A nanobody against a DUF4304 domain-containing protein

The surface covered by this nanobody, on a DUF4304 domain-containing protein from Alphaproteobacteria, combined a loop of exposed backbone and aliphatic side chains with an arginine-bearing strand and a short acidic stretch of helix. All structures and binding effects described here were computed; none were measured.

Target sequence: MFDAQAIDETALRRGFQRKGKTYWMRRTDDFVQLVNLQGSAWSSSQTYLNFGMWPLALGEPKSLAESKMMFRTRAEDLGAADPDALFDAADRLQSLRDLRAALAARSVSGLVSVELRRLLDG

Starting nanobody: QVQLVETGGGLVQAGGSLRLSCAASGNIDSIAQEGWYRQAPGKQRELVAAIRPGDRTKYADSVQGRFTISRDNAKNAVYLQMNSLTPEDTAVYFCNAVGWNFALDDDRAHYWGQGTQVTVSS

A model of the two together, with the target as the first chain:
Amino acid sequence: MFDAQAIDETALRRGFQRKGKTYWMRRTDDFVQLVNLQGSAWSSSQTYLNFGMWPLALGEPKSLAESKMMFRTRAEDLGAADPDALFDAADRLQSLRDLRAALAARSVSGLVSVELRRLLDG
Amino acid sequence: QVQLVETGGGLVQAGGSLRLSCAASGNIDSIAQEGWYRQAPGKQRELVAAIRPGDRTKYADSVQGRFTISRDNAKNAVYLQMNSLTPEDTAVYFCNAVGWNFALDDDRAHYWGQGTQVTVSS
């Protein structure tokens, strides 16, 4: 189970800005990065720590909703067992080159939109 | 979206070894976990071994130390090396992939191979 206060403390140290109660956002050279703490609809004791990215090469995102990100994943898919490990993974995914290499090495997985895949392949 | 093709099942003497292979194709970037399940007659299907991004592995207690899951990223293939086999390992073995779909929140899809019979004679 993830703790929102621990997430907030770590996120702020890593240069993320809090957006409401359960969202944190940061810009890198290539991405808007988004972290979101989500409760499970299935289990009241289950939470998910979501990570998403919008590639700035496609312009500014019109929405910062997690569901609208062009790379979408979760902490467990980044190999992150706690908030510090998630933010370490985010720090390793700051450029298109970083994401391309990580996907090719199968060190991360997630949803990749058609538009983002074209950028990664180009 | 993800297709799985299995090979390697068969008949083997107790104490012997067998290697199962599973090749994945389709939307590989979305795969969050690959693994093997098995189902013996009259029993429920159970997880045998799983591998996640970054080569993080998990094993059922009954196979720990005897079975090894691995992945060849160049071939998009997952392997199960089964050593020190006993008649209790007799089952149909299924390759499994868990991947992202486009549904928010509970956004996993399971993909299954056709199953391959492993029979361990005493």

Residues are numbered sequentially along each chain, not by an antibody scheme. At the start, the binder's CDR1 and CDR2 lay along the target loop from R106 to V112, while CDR3 reached target R74, E76 and D77. Each candidate was made from the best design so far and compared with it.

1. The first swap was P to V at position 53 in CDR2, where proline rested against target S107 and V108. The candidate ranked higher, and the swap was kept. Valine touched target D77 and V108, and the backbone of binder I31 gained a hydrogen bond to target R106. Removing the proline ring may have let the loops settle more closely.

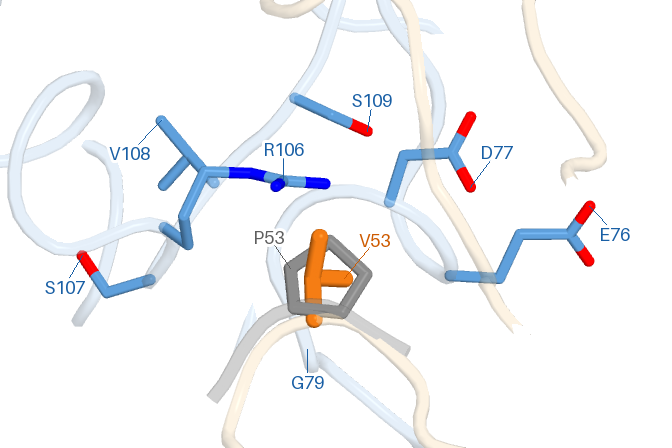
P to V at position 53, with the old side chain gray, the new one orange, and target residues including D77, S107 and V108 blue. Here and below, any dashes link polar atoms that lie close in one sampled model; the text follows the consensus of the predictions, so the two can differ.

2. In CDR1, I to K at position 28 replaced a side chain that only grazed target R106. By the model, this candidate was far less likely to bind, and it was dropped. No reliable pose emerged, so repulsion between lysine and arginine was only a possible cause.

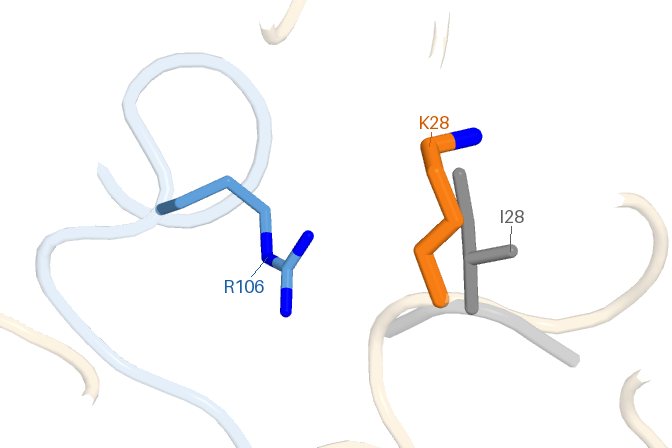
I to K at position 28, overlaid on the earlier pose beside target R106.

3. The same lightly engaged residue was next shortened, I to A at position 28. This too ranked far lower and could not be placed with confidence, so isoleucine stayed. Charge could not account for both losses; perhaps the isoleucine's hydrophobic bulk supported the shape of CDR1.

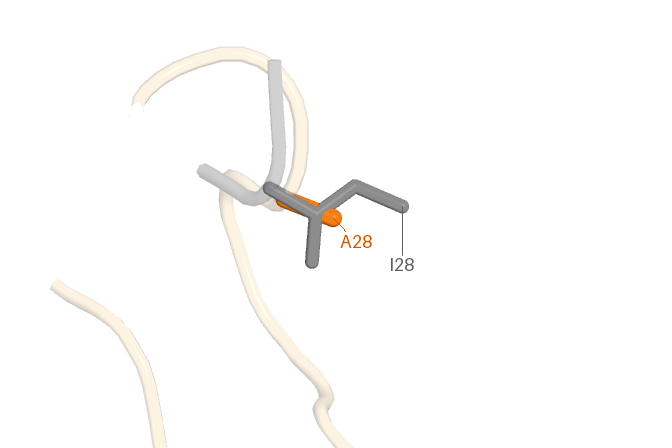
I to A at position 28, overlaid on the earlier pose.

4. E to K at position 34 reversed the charge of a CDR1 residue that formed a salt bridge with target R106. The candidate was predicted to bind far worse and was discarded. It had no trustworthy pose, but an attraction had probably become a repulsion.

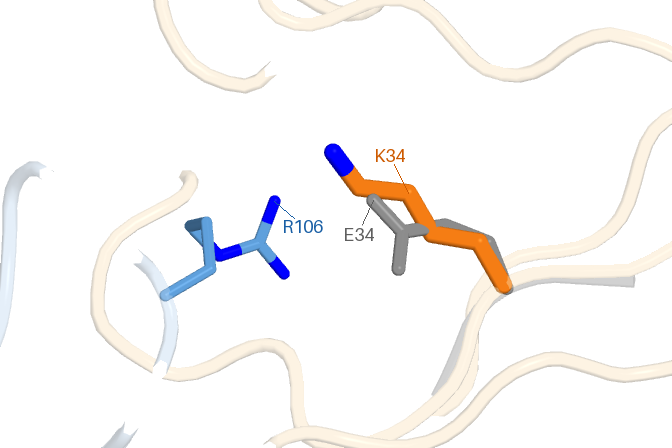
E to K at position 34, overlaid on the earlier pose beside target R106.

5. D to H at position 29 altered a CDR1 residue that touched target L103, paired with R117 and made a backbone hydrogen bond with G110. The ranking hardly moved, and aspartate stayed. Histidine lost the salt bridge but kept the other contacts, suggesting that the charge was dispensable.

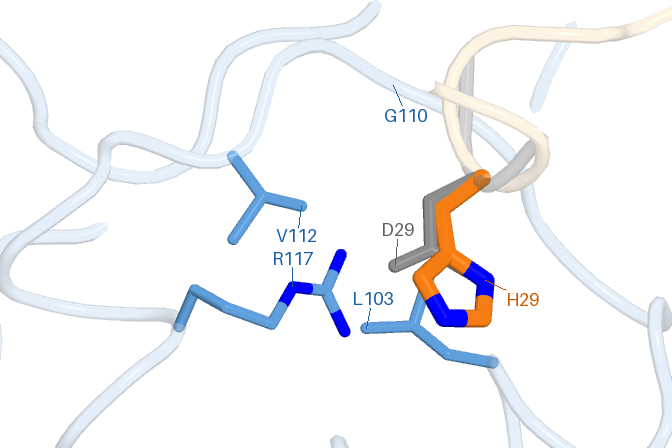
D to H at position 29, with target L103, G110, V112 and R117.

6. A to S at position 32 added a hydroxyl where CDR1 just brushed target D77 and S109. The modelled interaction got stronger, and serine was carried forward. It formed a hydrogen bond with D77, while binder I28 settled against target R106. A small donor apparently suited the nearby carboxylate.

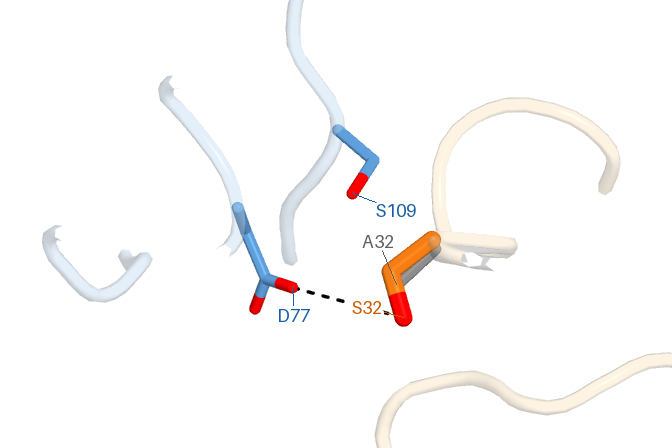
A to S at position 32, with target D77 and S109.

7. This candidate combined R to P at position 52 in CDR2 with D to K at position 105 in CDR3. The arginine had skimmed target E76 and D77; the aspartate had no lasting contact. The pair underperformed in silico and was set aside. Lysine reached target W42, but proline found no steady partner, binder I31 and G54 lost backbone hydrogen bonds to target R106, and binder V53 left D77. Proline may have distorted CDR2, although neither swap was tested alone.

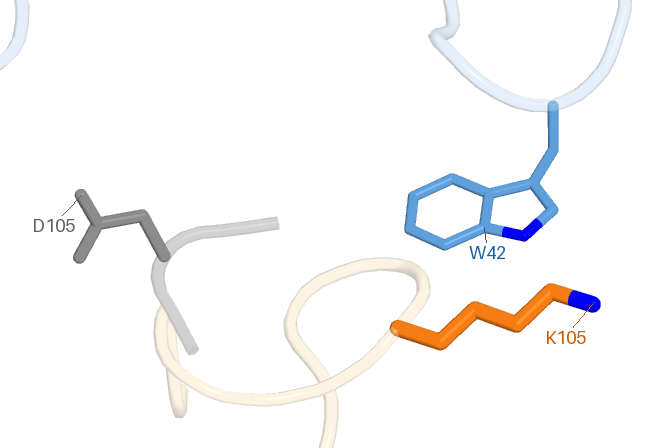
D to K at position 105 beside target W42, with the earlier binder overlaid on the new pose.

8. In CDR3, F to P at position 102 replaced an aromatic ring lying against target L111. The candidate was predicted to bind better and became the best design so far. Proline still met L111, while binder V53 lost its contact with target D77. The contacts did not explain the gain; a stiffer CDR3 was one possibility.

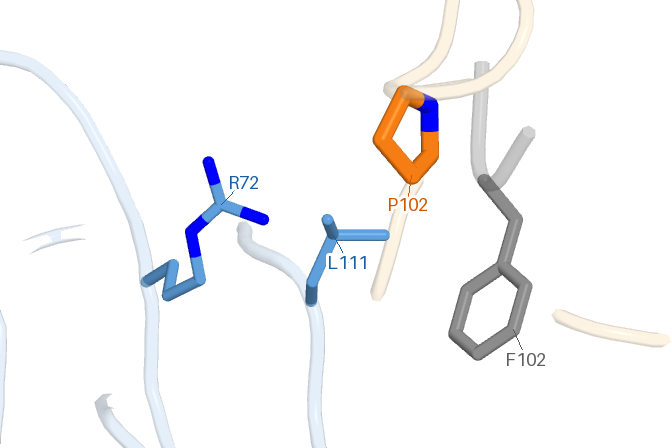
F to P at position 102, with target R72 and L111.

9. S to D at position 32 came with D to E at position 106 in CDR3. The serine had hydrogen-bonded to target D77, and the aspartate had only grazed target R74. The modelled interaction got much weaker, and neither swap was kept. Binder D32 now sat close to the acidic target residues E76 and D77, while binder E106 made no stable contact. Repulsion at position 32 seemed the likelier cause, though it was not isolated.

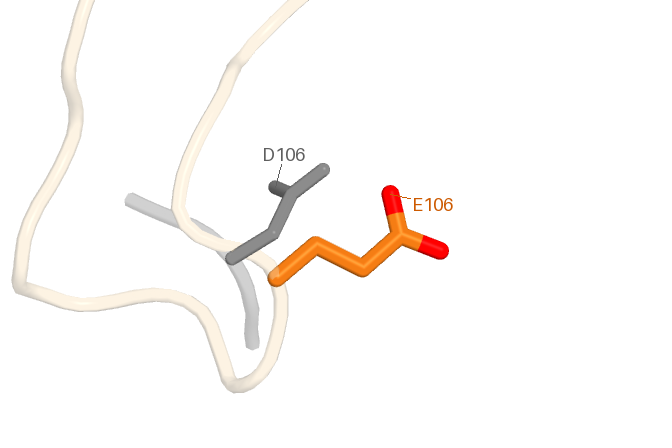
D to E at position 106, with no target residue near enough to draw.

10. Next came S to G at position 30 in CDR1 and R to N at position 108 in CDR3. The serine had lightly touched target S109 to L111; the arginine, though near target R74, had formed salt bridges with E76 and D77. This candidate ranked lower and was dropped. Glycine made a backbone hydrogen bond with target G110, but asparagine held no steady contact. The lost salt bridges plausibly outweighed the new bond.

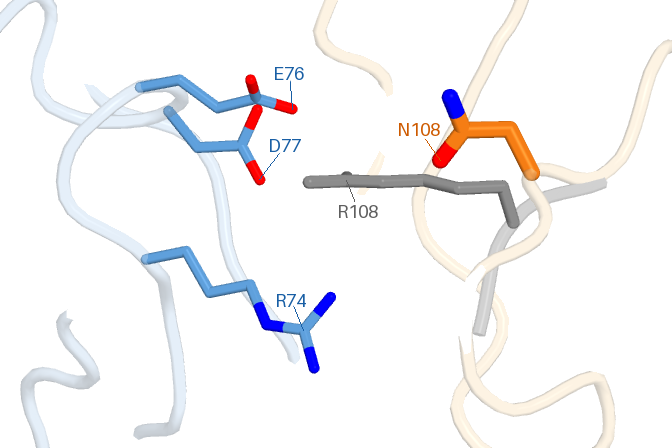
R to N at position 108, with target R74, E76 and D77.

11. R to G at position 52 was paired with W to R at position 100 in CDR3. The old arginine had hydrogen-bonded to the backbone of target E76, and tryptophan had covered target T73, R74, D77 and L111. The candidate outperformed the best design so far in silico, and both swaps were kept. Glycine had no lasting contact. Binder R100 stayed against R74 and L111 and formed a salt bridge with target E66, despite the nearby positive charges of target R72 and R74. That bridge, a more pliable CDR2, or both may have helped.

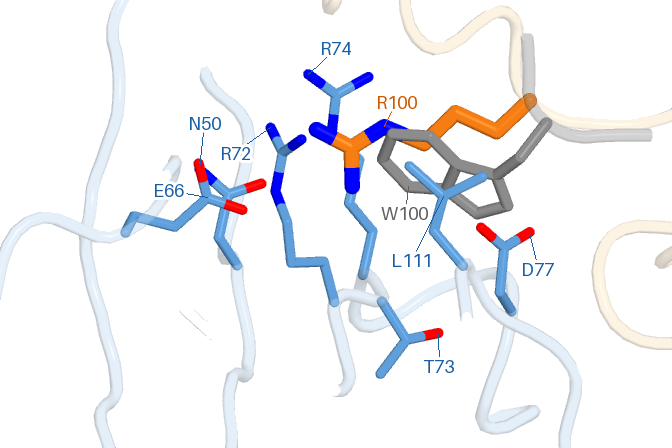
W to R at position 100, with target residues including E66, R72, R74 and L111.

12. E to Y at position 34 and R to S at position 100 replaced the salt-bridge partners of target R106 and E66, respectively. The model judged binding far less likely, and both swaps were rejected. No dependable pose was found. Losing the charge pairs was a plausible cause, consistent with candidate 4, but their shares could not be separated.

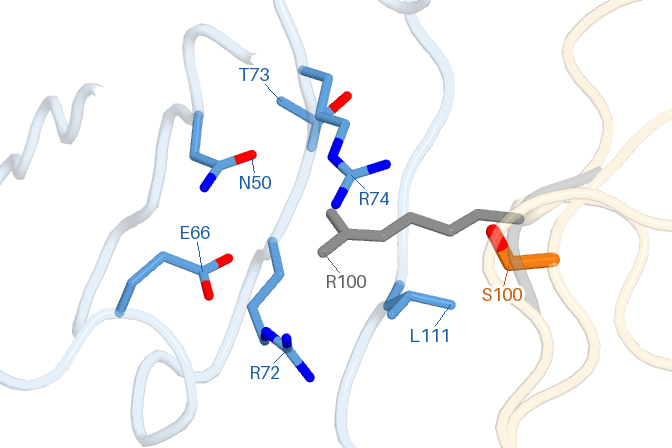
R to S at position 100, overlaid on the earlier pose near target E66, R72, R74 and L111.

13. V to K at position 53 accompanied R to K at position 108. Valine had rested on target V108, and arginine had paired with target E76 and D77. The candidate ranked far lower and was not kept. Binder K53 hydrogen-bonded to the backbone of D77, and binder K108 retained only the D77 bridge. Binder I28 and G54 lost contacts with target R106, and binder S32 lost its bond to D77. The long lysine at position 53 may have displaced its neighbours, though either swap could have contributed.

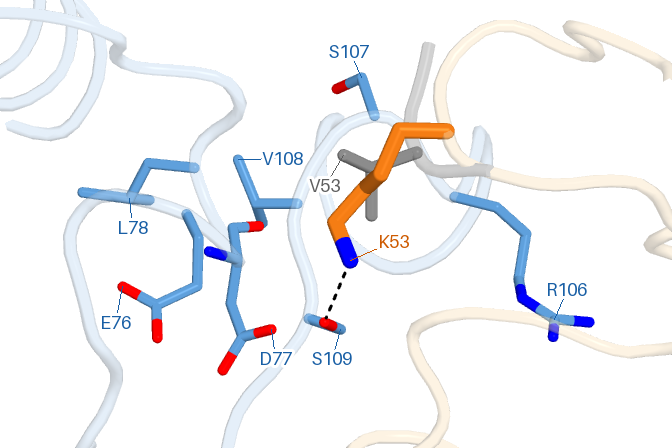
V to K at position 53, with target residues including D77, R106 and V108.

14. L to F at position 104 enlarged a CDR3 residue that had no stable hold on the target. Predicted binding was about the same, and leucine remained. Binder D106 gained a hydrogen bond to target Y48, but phenylalanine also lacked a partner, which probably explained the indifference.

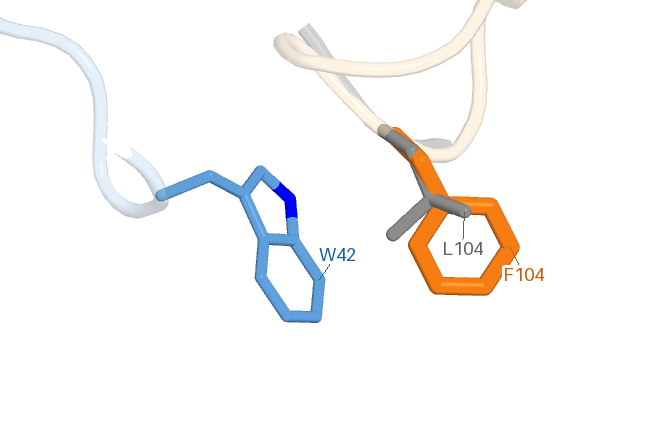
L to F at position 104, with target W42.

15. D to T at position 106 changed a residue that by now formed hydrogen bonds with target S40, A41 and Y48, touched W42 and paired with R74. The candidate ranked about level, so aspartate was retained. Threonine merely brushed R74, and binder S32 lost its bond to target D77. However, binder D107 took up a salt bridge with R74, and binder V53 and R56 engaged target L78, which may have compensated.

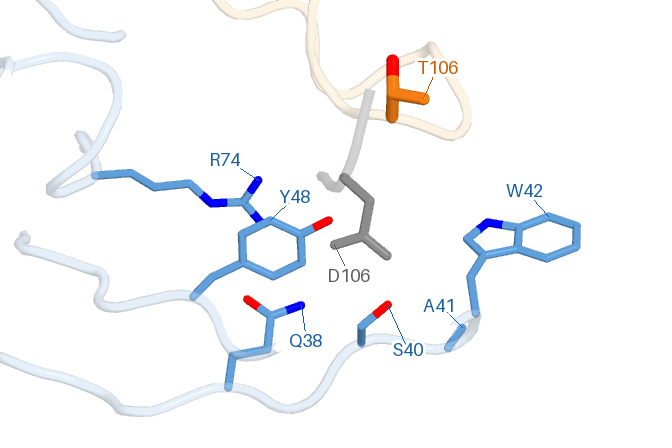
D to T at position 106, with target residues including S40, W42, Y48 and R74.

The best design overall was candidate 11, which was predicted to bind far better than the start and had a confidently modelled interface. It carried A to S at position 32, R to G at 52, P to V at 53, W to R at 100 and F to P at 102.

Final nanobody: QVQLVETGGGLVQAGGSLRLSCAASGNIDSISQEGWYRQAPGKQRELVAAIGVGDRTKYADSVQGRFTISRDNAKNAVYLQMNSLTPEDTAVYFCNAVGRNPALDDDRAHYWGQGTQVTVSS

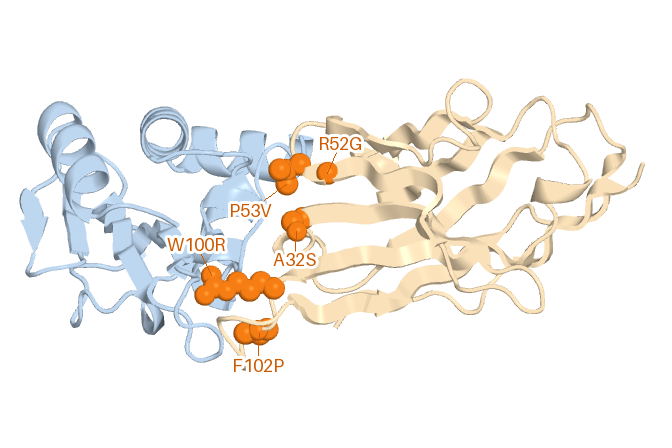
The final complex, with the target pale blue, the binder pale orange and the side chains that differ from the start as orange spheres.

The predictions favored a binder that followed the target's R106 loop with backbone hydrogen bonds and matched the surrounding charges. On the binder, that meant isoleucine at 28 and glutamate at 34 beside target R106, a small hydrogen-bond donor at 32 facing target D77, and a compact hydrophobic residue at 53. In CDR3 they favored proline at 102 against target L111, arginine at 108 across target E76 and D77, and arginine at 100 reaching target E66, the last introduced only together with glycine at 52. Binder positions 29, 104 and 106 tolerated the single swaps tried. The predictions argued against lysine or alanine at 28 and a positive charge at 34. Less certainly, because the swaps came in pairs, they also disfavored an acid at 32, proline at 52, lysine at 53 and giving up the salt bridges at 34, 100 or 108.